Substitutions in a nanobody against a Mesorhizobium SET domain methyltransferase

A lysine stood out at the binding site, a positive charge on a strand next to a patch of hydrophobic side chains. It belonged to the target, a SET domain-containing protein-lysine N-methyltransferase from Mesorhizobium, possibly represented here by a single domain. The binder was a nanobody (VHH). All structures and binding effects below were computed, and none was measured in an experiment.

Target sequence: MVDKIFDRSNVVYVKNVPGKGRGLFANISFKLGDLIERAPTWEFDIEDGRFIDNTGLLEYYFARLDKGVTSNPPAWYIVFGLISIVNHSFNPNAKIIWTDEDSGAWASIVAIRDINVEEEITHRYTDISGYPSNINFIE

Starting nanobody: QVQLQESGGGLVQPGGSLRLSCAASGTDSLSNYVGWYRQAPGKERELVASIDKDGDTYYAESVEGRFTISRDNVKNTLYLQMNSLKPEDTAMYYCRDILQNSWGQGTQVTVSS

Predicted structure:
Amino acid sequence: MVDKIFDRSNVVYVKNVPGKGRGLFANISFKLGDLIERAPTWEFDIEDGRFIDNTGLLEYYFARLDKGVTSNPPAWYIVFGLISIVNHSFNPNAKIIWTDEDSGAWASIVAIRDINVEEEITHRYTDISGYPSNINFIE
Amino acid sequence: QVQLQESGGGLVQPGGSLRLSCAASGTDSLSNYVGWYRQAPGKERELVASIDKDGDTYYAESVEGRFTISRDNVKNTLYLQMNSLKPEDTAMYYCRDILQNSWGQGTQVTVSS
Repeated sequence: MVDKIFDRSNVVYVKNVPGKGRGLFANISFKLGDLIERAPTWEFDIEDGRFIDNTGLLEYYFARLDKGVTSNPPAWYIVFGLISIVNHSFNPNAKIIWTDEDSGAWASIVAIRDINVEEEITHRYTDISGYPSNINFIE
Repeated sequence: QVQLQESGGGLVQPGGSLRLSCAASGTDSLSNYVGWYRQAPGKERELVASIDKDGDTYYAESVEGRFTISRDNVKNTLYLQMNSLKPEDTAMYYCRDILQNSWGQGTQVTVSS
């Protein structure tokens, strides 16, 4: 059995996007179906959310579309990866797929069409009603 | 670990149909993101269709409207319905669990006039 060796290639990079802050960009071409990144998360509840909403982290956490806003108790996620920097688009080239493991929830971002080198990686945000406080979405 | 076995390939005339099946077995079920790939002689392997656990589907442009991917989470099985087959659809077809990076052995589809 080969020892587990984790190699993070330089397949993406971070760059400022005027009016949107930072964004995530392709450093290689991705084909439809490619896995771009898989990252662990930290789950938090509404009590923690009240504190987080008074910090800069307000703009970086996620609600899960696959559980909807009616999960009981409701939960939100900080993703420990570059997925947290991916900007919203109504015509995205990527999608976040959630999995529940013994180690907690994981987020995977996959290409849903071909993505060229230098192209911004984008996804569609979950409905705003699923977040603990008001958030301004920028297109 | 998931083990994948394709079936349903064969020889068919242009305009015909085939249905591929991919049975998953072993200690793990199919993950939340799975798909069908194909590789024609002399070409790179390409994704044909993928499906997530919620039923959202994605298709290569070359097959959209002709192929339909589906999954049965109870039977732990992935399907590809291929209609209006063309000679350029001739390839070895592979089932893949994309999140687990597991591949089947492949099933040959040959479309010949």

Residues were numbered sequentially along each chain, without an antibody numbering scheme. In the starting model, target Lys95 formed salt bridges with Asp52 and Asp56 of the binder's CDR2 and a hydrogen bond with its Tyr58, which also lay against target Ile112. In CDR1, Tyr33 covered target Gly33, Ile97 and Val110, while Asn32 met target Trp98 and Thr99. Framework Leu47 rested on target Leu32. Each mutant was built on and compared with the baseline, the best design up to that point.

1. Once Y33E+D52Y was made, the predicted interaction with the target was severely undermined. The mutant put a carboxylate where binder Tyr33 had covered hydrophobic target residues, and a bulky neutral ring where binder Asp52 had paired with target Lys95. No reliable pose emerged, and either substitution could have caused the loss.

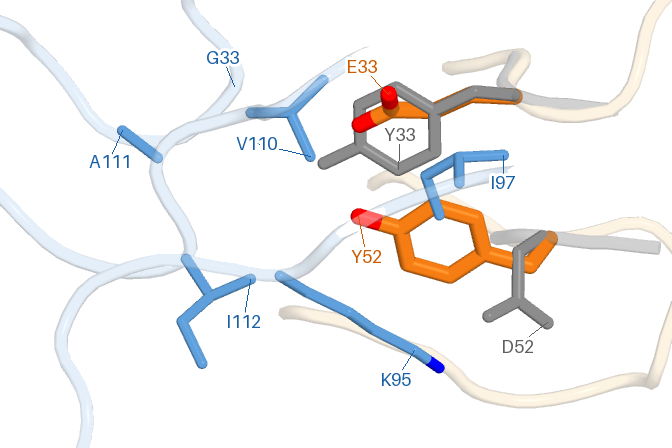
Y33E+D52Y laid onto the baseline pose near target Lys95, Ile97 and Val110, with old side chains gray, new ones orange and target residues blue. The close-ups each come from a single predicted structure, whose polar contacts are dashed; the text follows the consensus of the predictions, so the two can differ.

2. Under Y33I+L99S, modelled binding was worse. Isoleucine kept binder position 33 hydrophobic but gave up the broad ring, while serine replaced a CDR3 leucine that had grazed target Leu35, Arg38, Ile97, Thr99 and Ser108. The mutant could not be placed with confidence. Reduced nonpolar coverage at either position was a plausible cause.

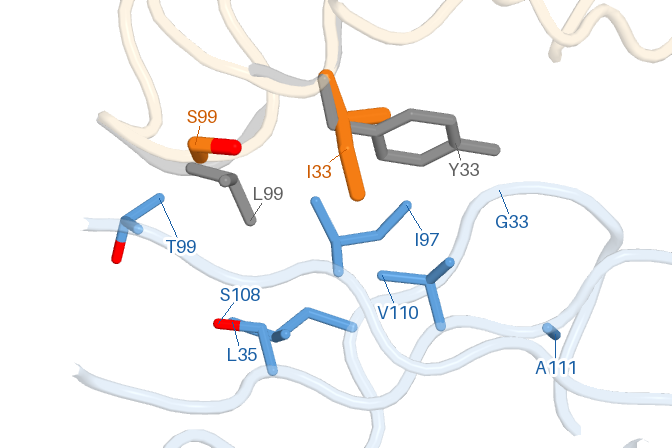
Y33I+L99S overlaid on the baseline pose, with target Leu35, Ile97, Thr99 and Val110.

3. Against the baseline, L99V was predicted to leave the nanobody a poorer binder. Leu99 of the binder had only just reached the surface around target Ile97, and valine is one carbon shorter. The pose was uncertain, but the result suggested that this position needed reach as well as hydrophobicity.

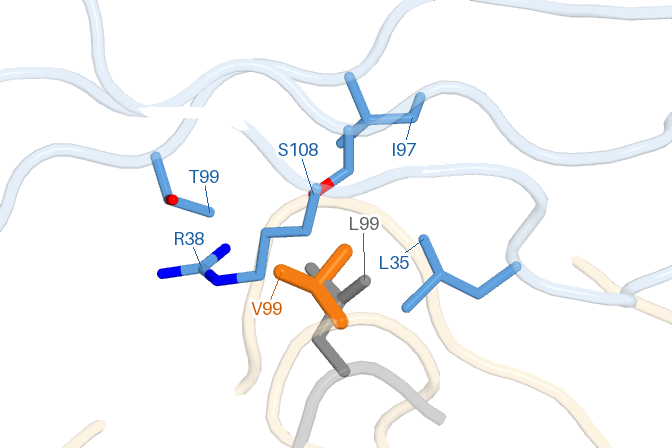
L99V beside target Leu35, Arg38, Ile97, Thr99 and Ser108.

4. The Y58W mutant was computed to bind the target far worse. Binder Tyr58 had hydrogen-bonded to target Lys95 and leaned on target Ile112. Tryptophan lacks the hydroxyl that can accept a hydrogen bond from lysine, and its larger ring may have fitted poorly, though there was no dependable pose in which to check this.

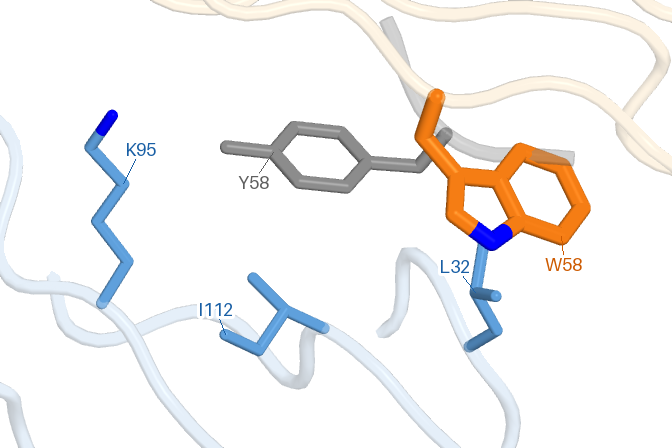
Y58W with target Leu32, Lys95 and Ile112.

5. Predicted binding under D54S was impaired. Asp54, in the binder's CDR2, had made only glancing contact with Asp66 on a target helix, and the mutant had no well-defined pose. Removing an acid near another acid might have seemed helpful, so the contacts did not explain this result.

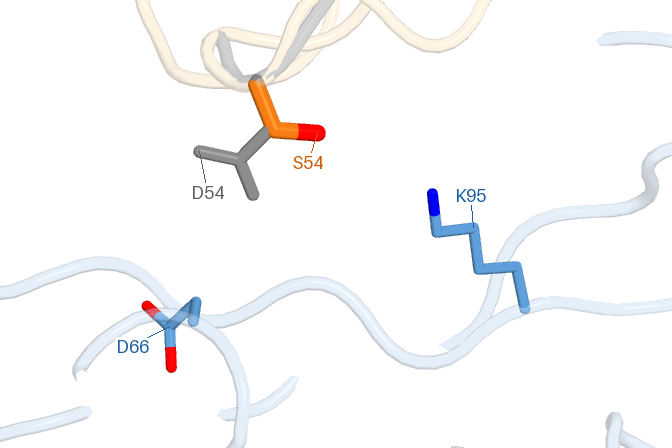
D54S near target Asp66 and Lys95.

6. Once Y58S+Y59K was introduced, the modelled interaction weakened. Serine at binder position 58 was probably too short to replace the tyrosine's contacts with target Lys95 and Ile112. Lysine added a charge where binder Tyr59 had brushed the nonpolar target Leu32. The new contacts were unresolved, and the two effects could not be separated.

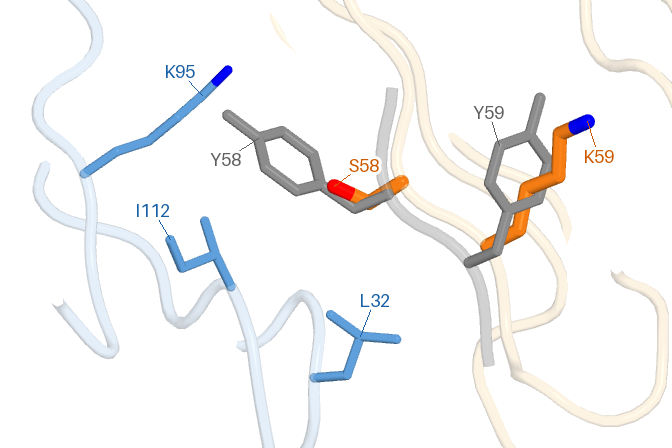
Y58S+Y59K alongside target Leu32, Lys95 and Ile112.

7. With Y58R in place, the predicted interaction was undermined. Arginine brought a positive charge to a binder position that had hydrogen-bonded to target Lys95. Repulsion between like charges was a reasonable inference, although the mutant gave no trustworthy pose. The starting design remained the baseline.

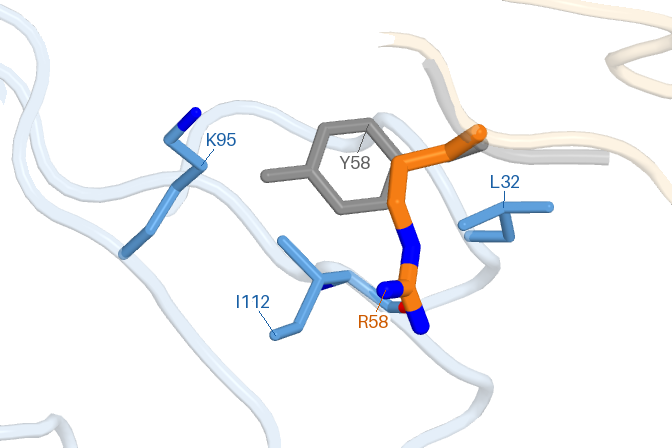
Y58R and the target residues Leu32, Lys95 and Ile112.

8. Under N32P+Y58E, computed binding was better. Binder Glu58 formed a salt bridge with target Lys95 in place of the tyrosine's hydrogen bond, and lay against both that lysine and target Ile112. Binder Pro32 kept the contact with target Thr99 but lost the asparagine's hydrogen bond to the backbone of target Trp98. Elsewhere, binder Asp56 lost its salt bridge to Lys95, while binder Lys53 settled against target Asp66 in a new salt bridge and came near the like charge of target Arg64. Charge pairing at position 58 was an appealing explanation, but neither substitution was tested alone. Both were carried into the new baseline.

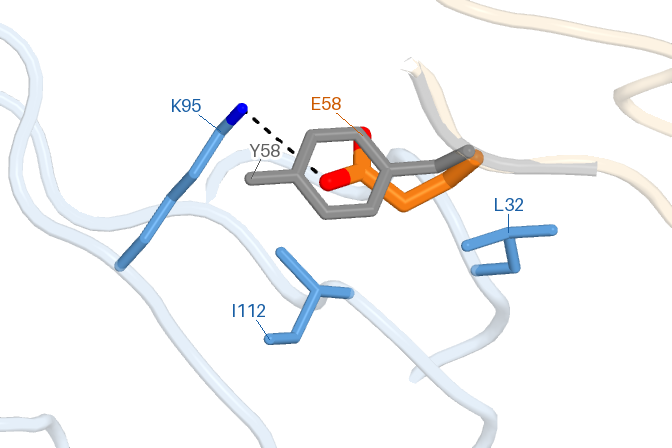
The Y58E substitution with target Leu32, Lys95 and Ile112.

9. Relative to that baseline, Y33W+D52E was predicted to make a much poorer binder. Binder Tyr33 had been resting on target Lys95, Ile97 and Val110, and binder Asp52 had been paired with the same lysine. Both substitutions kept the general chemistry but added size, so crowding around the lysine was possible. No convincing pose was available to confirm it.

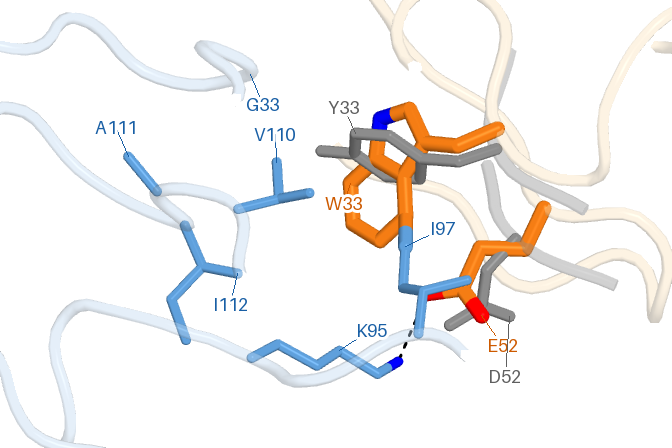
Y33W+D52E near target Lys95, Ile97, Val110 and Ile112.

10. The D54E+L99I mutant was predicted to bind the target better. Binder Asp54 had no steady contact in the baseline, whereas the longer Glu54 reached target Asp66, a meeting of acids with no obvious benefit. Binder Ile99 sat against target Arg38, Ile97 and Thr99, which leucine had only skimmed. Binder Gln100 also gained a hydrogen bond to target Glu101, and binder Lys53 lost both its packing on Asp66 and its closeness to target Arg64. Isoleucine's branching near the backbone may have suited the strand surface, but the credit could not be divided. This mutant became the baseline.

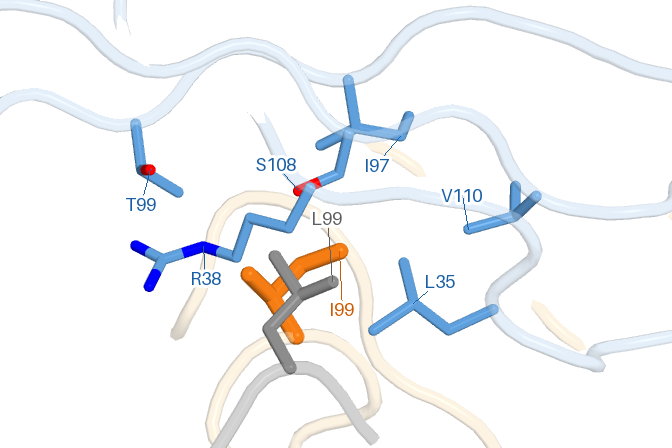
The L99I substitution with target Arg38, Ile97, Thr99 and Ser108.

11. Modelled binding under I99S was greatly impaired. Binder Ile99 had covered target Arg38, Ile97 and Thr99, and with a small polar serine there the nanobody found no reliable pose. Since this substitution came alone, it tied the loss to position 99, most likely through the removal of nonpolar packing.

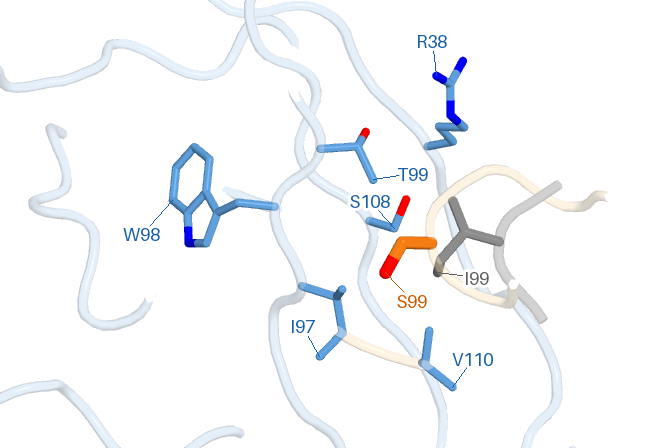
I99S facing target Arg38, Ile97, Thr99 and Ser108.

12. Once Y33D+I99G was introduced, the predicted interaction weakened sharply. Binder Tyr33 and Ile99 had both contacted target Ile97. A short acid at one position and no side chain at the other presumably left that hydrophobic patch without a partner, although the mutant's placement was too uncertain to show it.

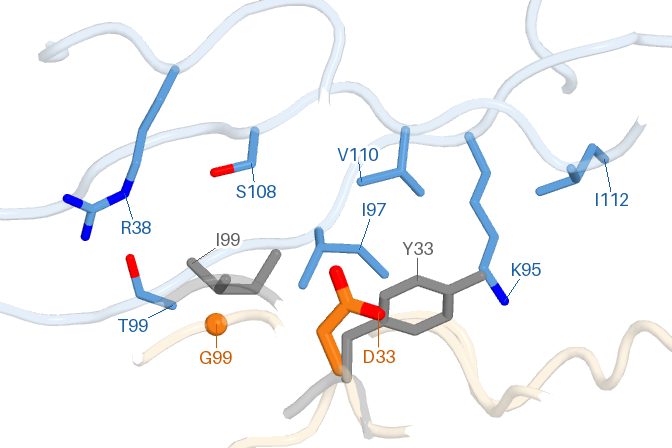
Y33D+I99G superimposed on the baseline pose, with target Arg38, Lys95, Ile97 and Val110.

13. After Y33R+Y59F was made, the computed interaction was badly undermined. Arginine put a positive charge where binder Tyr33 had lain against target Lys95 and its hydrophobic neighbours. Phenylalanine merely removed the hydroxyl from binder Tyr59, which had been in slight contact with target Leu32. Arginine seemed the likelier cause, but it was not tested alone and no clear pose resulted.

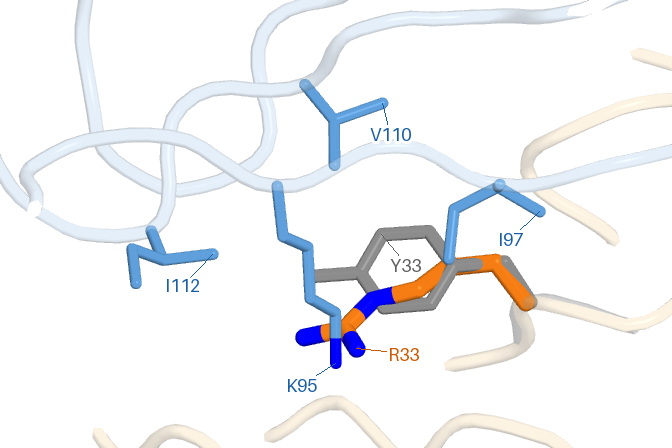
The Y33R substitution laid onto the baseline pose beside target Lys95, Ile97, Val110 and Ile112.

14. Under Y33L, predicted binding was worse. Binder Leu33 still contacted target Ile97 and Val110 but no longer reached Lys95. Binder Asp52 also stopped packing against that lysine, and binder Glu58 lost both its salt bridge to it and its contact with target Leu32. Binder Lys53 moved back against target Asp66 and near Arg64. The tyrosine ring thus appeared to do two jobs, covering the hydrophobic patch and helping to hold the lysine among its acidic partners, of which leucine managed only the first.

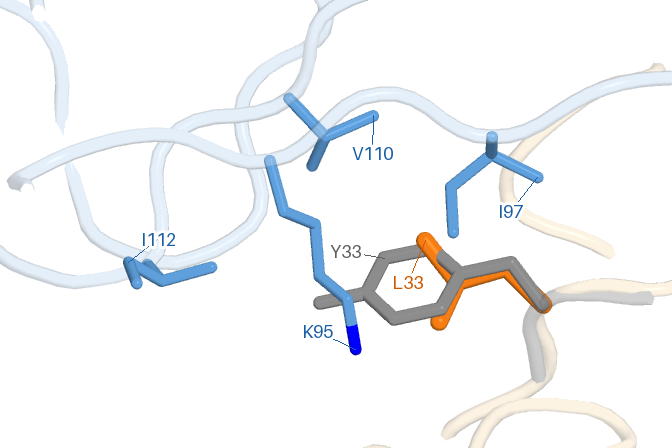
Y33L with target Lys95, Ile97, Val110 and Ile112.

15. Against the baseline, I99N+Q100N was predicted to leave a far poorer binder. Asparagine put a polar amide where binder Ile99 had met target Arg38, Ile97 and Thr99. At binder position 100, it shortened the side chain that had hydrogen-bonded to target Glu101. The pose was unresolved, but the earlier I99S result suggested that a polar residue at position 99 could have been enough.

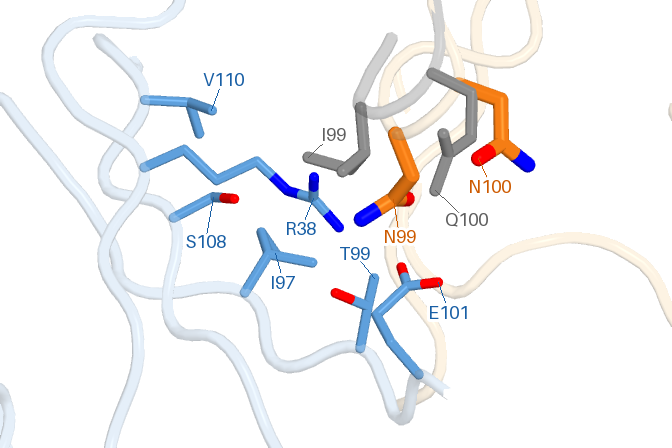
I99N+Q100N overlaid on the baseline pose near target Arg38, Ile97, Thr99 and Glu101.

16. The E54K+I99D mutant bound the target far worse in the model. Lysine at binder position 54 could in principle have paired with target Asp66, which Glu54 had touched, but no credible pose showed this. Aspartate at binder position 99 would have set a charge against target Ile97, a cost that nearby target Arg38 might not offset. Neither substitution's share was isolated.

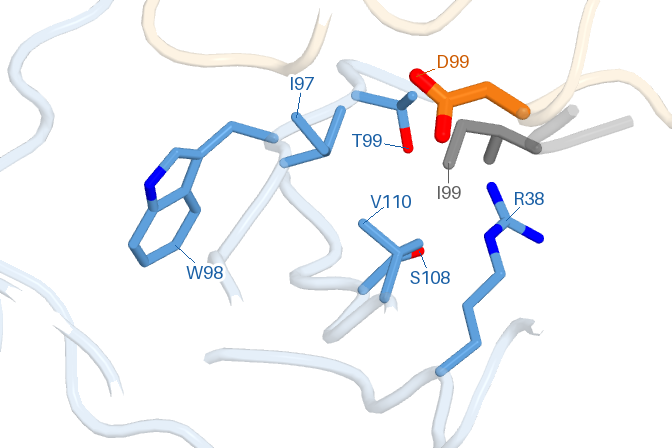
The I99D substitution placed on the baseline pose, with target Arg38, Ile97, Thr99 and Ser108.

17. Predicted binding under R96S was improved. Binder Arg96, at the start of CDR3, had only grazed target Gly33, and serine made no steady target contact. Binder Ile99 shifted its packing from target Thr99 to Ser108. Removing a long, charged side chain may have let the loop settle differently, but the direct contacts did not explain the gain. The substitution was kept.

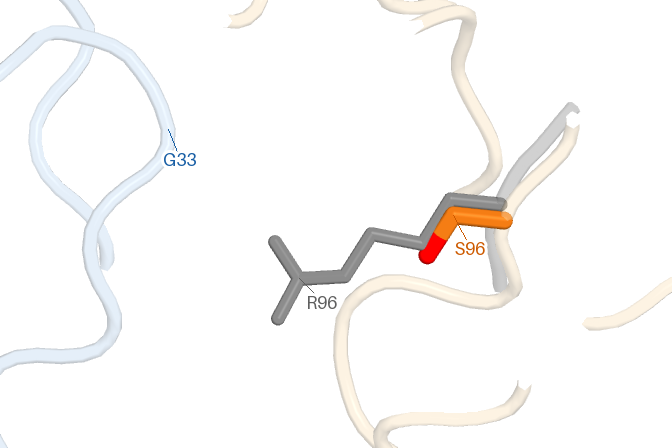
R96S near target Gly33.

The best design overall carried N32P+D54E+Y58E+R96S+L99I. It was predicted to bind far better than the starting nanobody, with moderate confidence in the modelled interface.

Final nanobody: QVQLQESGGGLVQPGGSLRLSCAASGTDSLSPYVGWYRQAPGKERELVASIDKEGDTEYAESVEGRFTISRDNVKNTLYLQMNSLKPEDTAMYYCSDIIQNSWGQGTQVTVSS

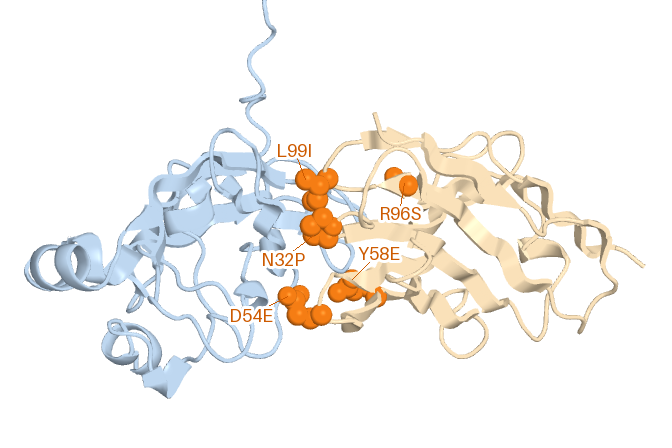
The whole final complex, with the target pale blue, the binder pale orange and the side chains that differ from the start shown as orange spheres.

Taken together, the predictions favored a binder that met target Lys95 with acids and covered the adjacent strand surface with well-fitted hydrophobic groups. Binder Asp52 and Glu58 supplied the salt bridges, with Glu58 also lying on target Ile112. Tyrosine at binder position 33 spanned target Lys95, Ile97 and Val110, and every mutant that replaced it fared worse. Binder position 99 appeared to need a full-sized aliphatic side chain, with isoleucine against target Ile97 and Ser108 in the best design.

Around this core, the favored design had binder Pro32 on target Thr99, binder Glu54 against target Asp66, and binder Gln100 hydrogen-bonded to target Glu101. Its framework contributed Leu47 on target Leu32 and a salt bridge from Glu44 to target Lys31, and serine was preferred to arginine at binder position 96. The predictions argued against arginine or tryptophan at binder position 58, serine at 54, a shorter, polar or charged residue at 99, and giving up the tyrosine at 33.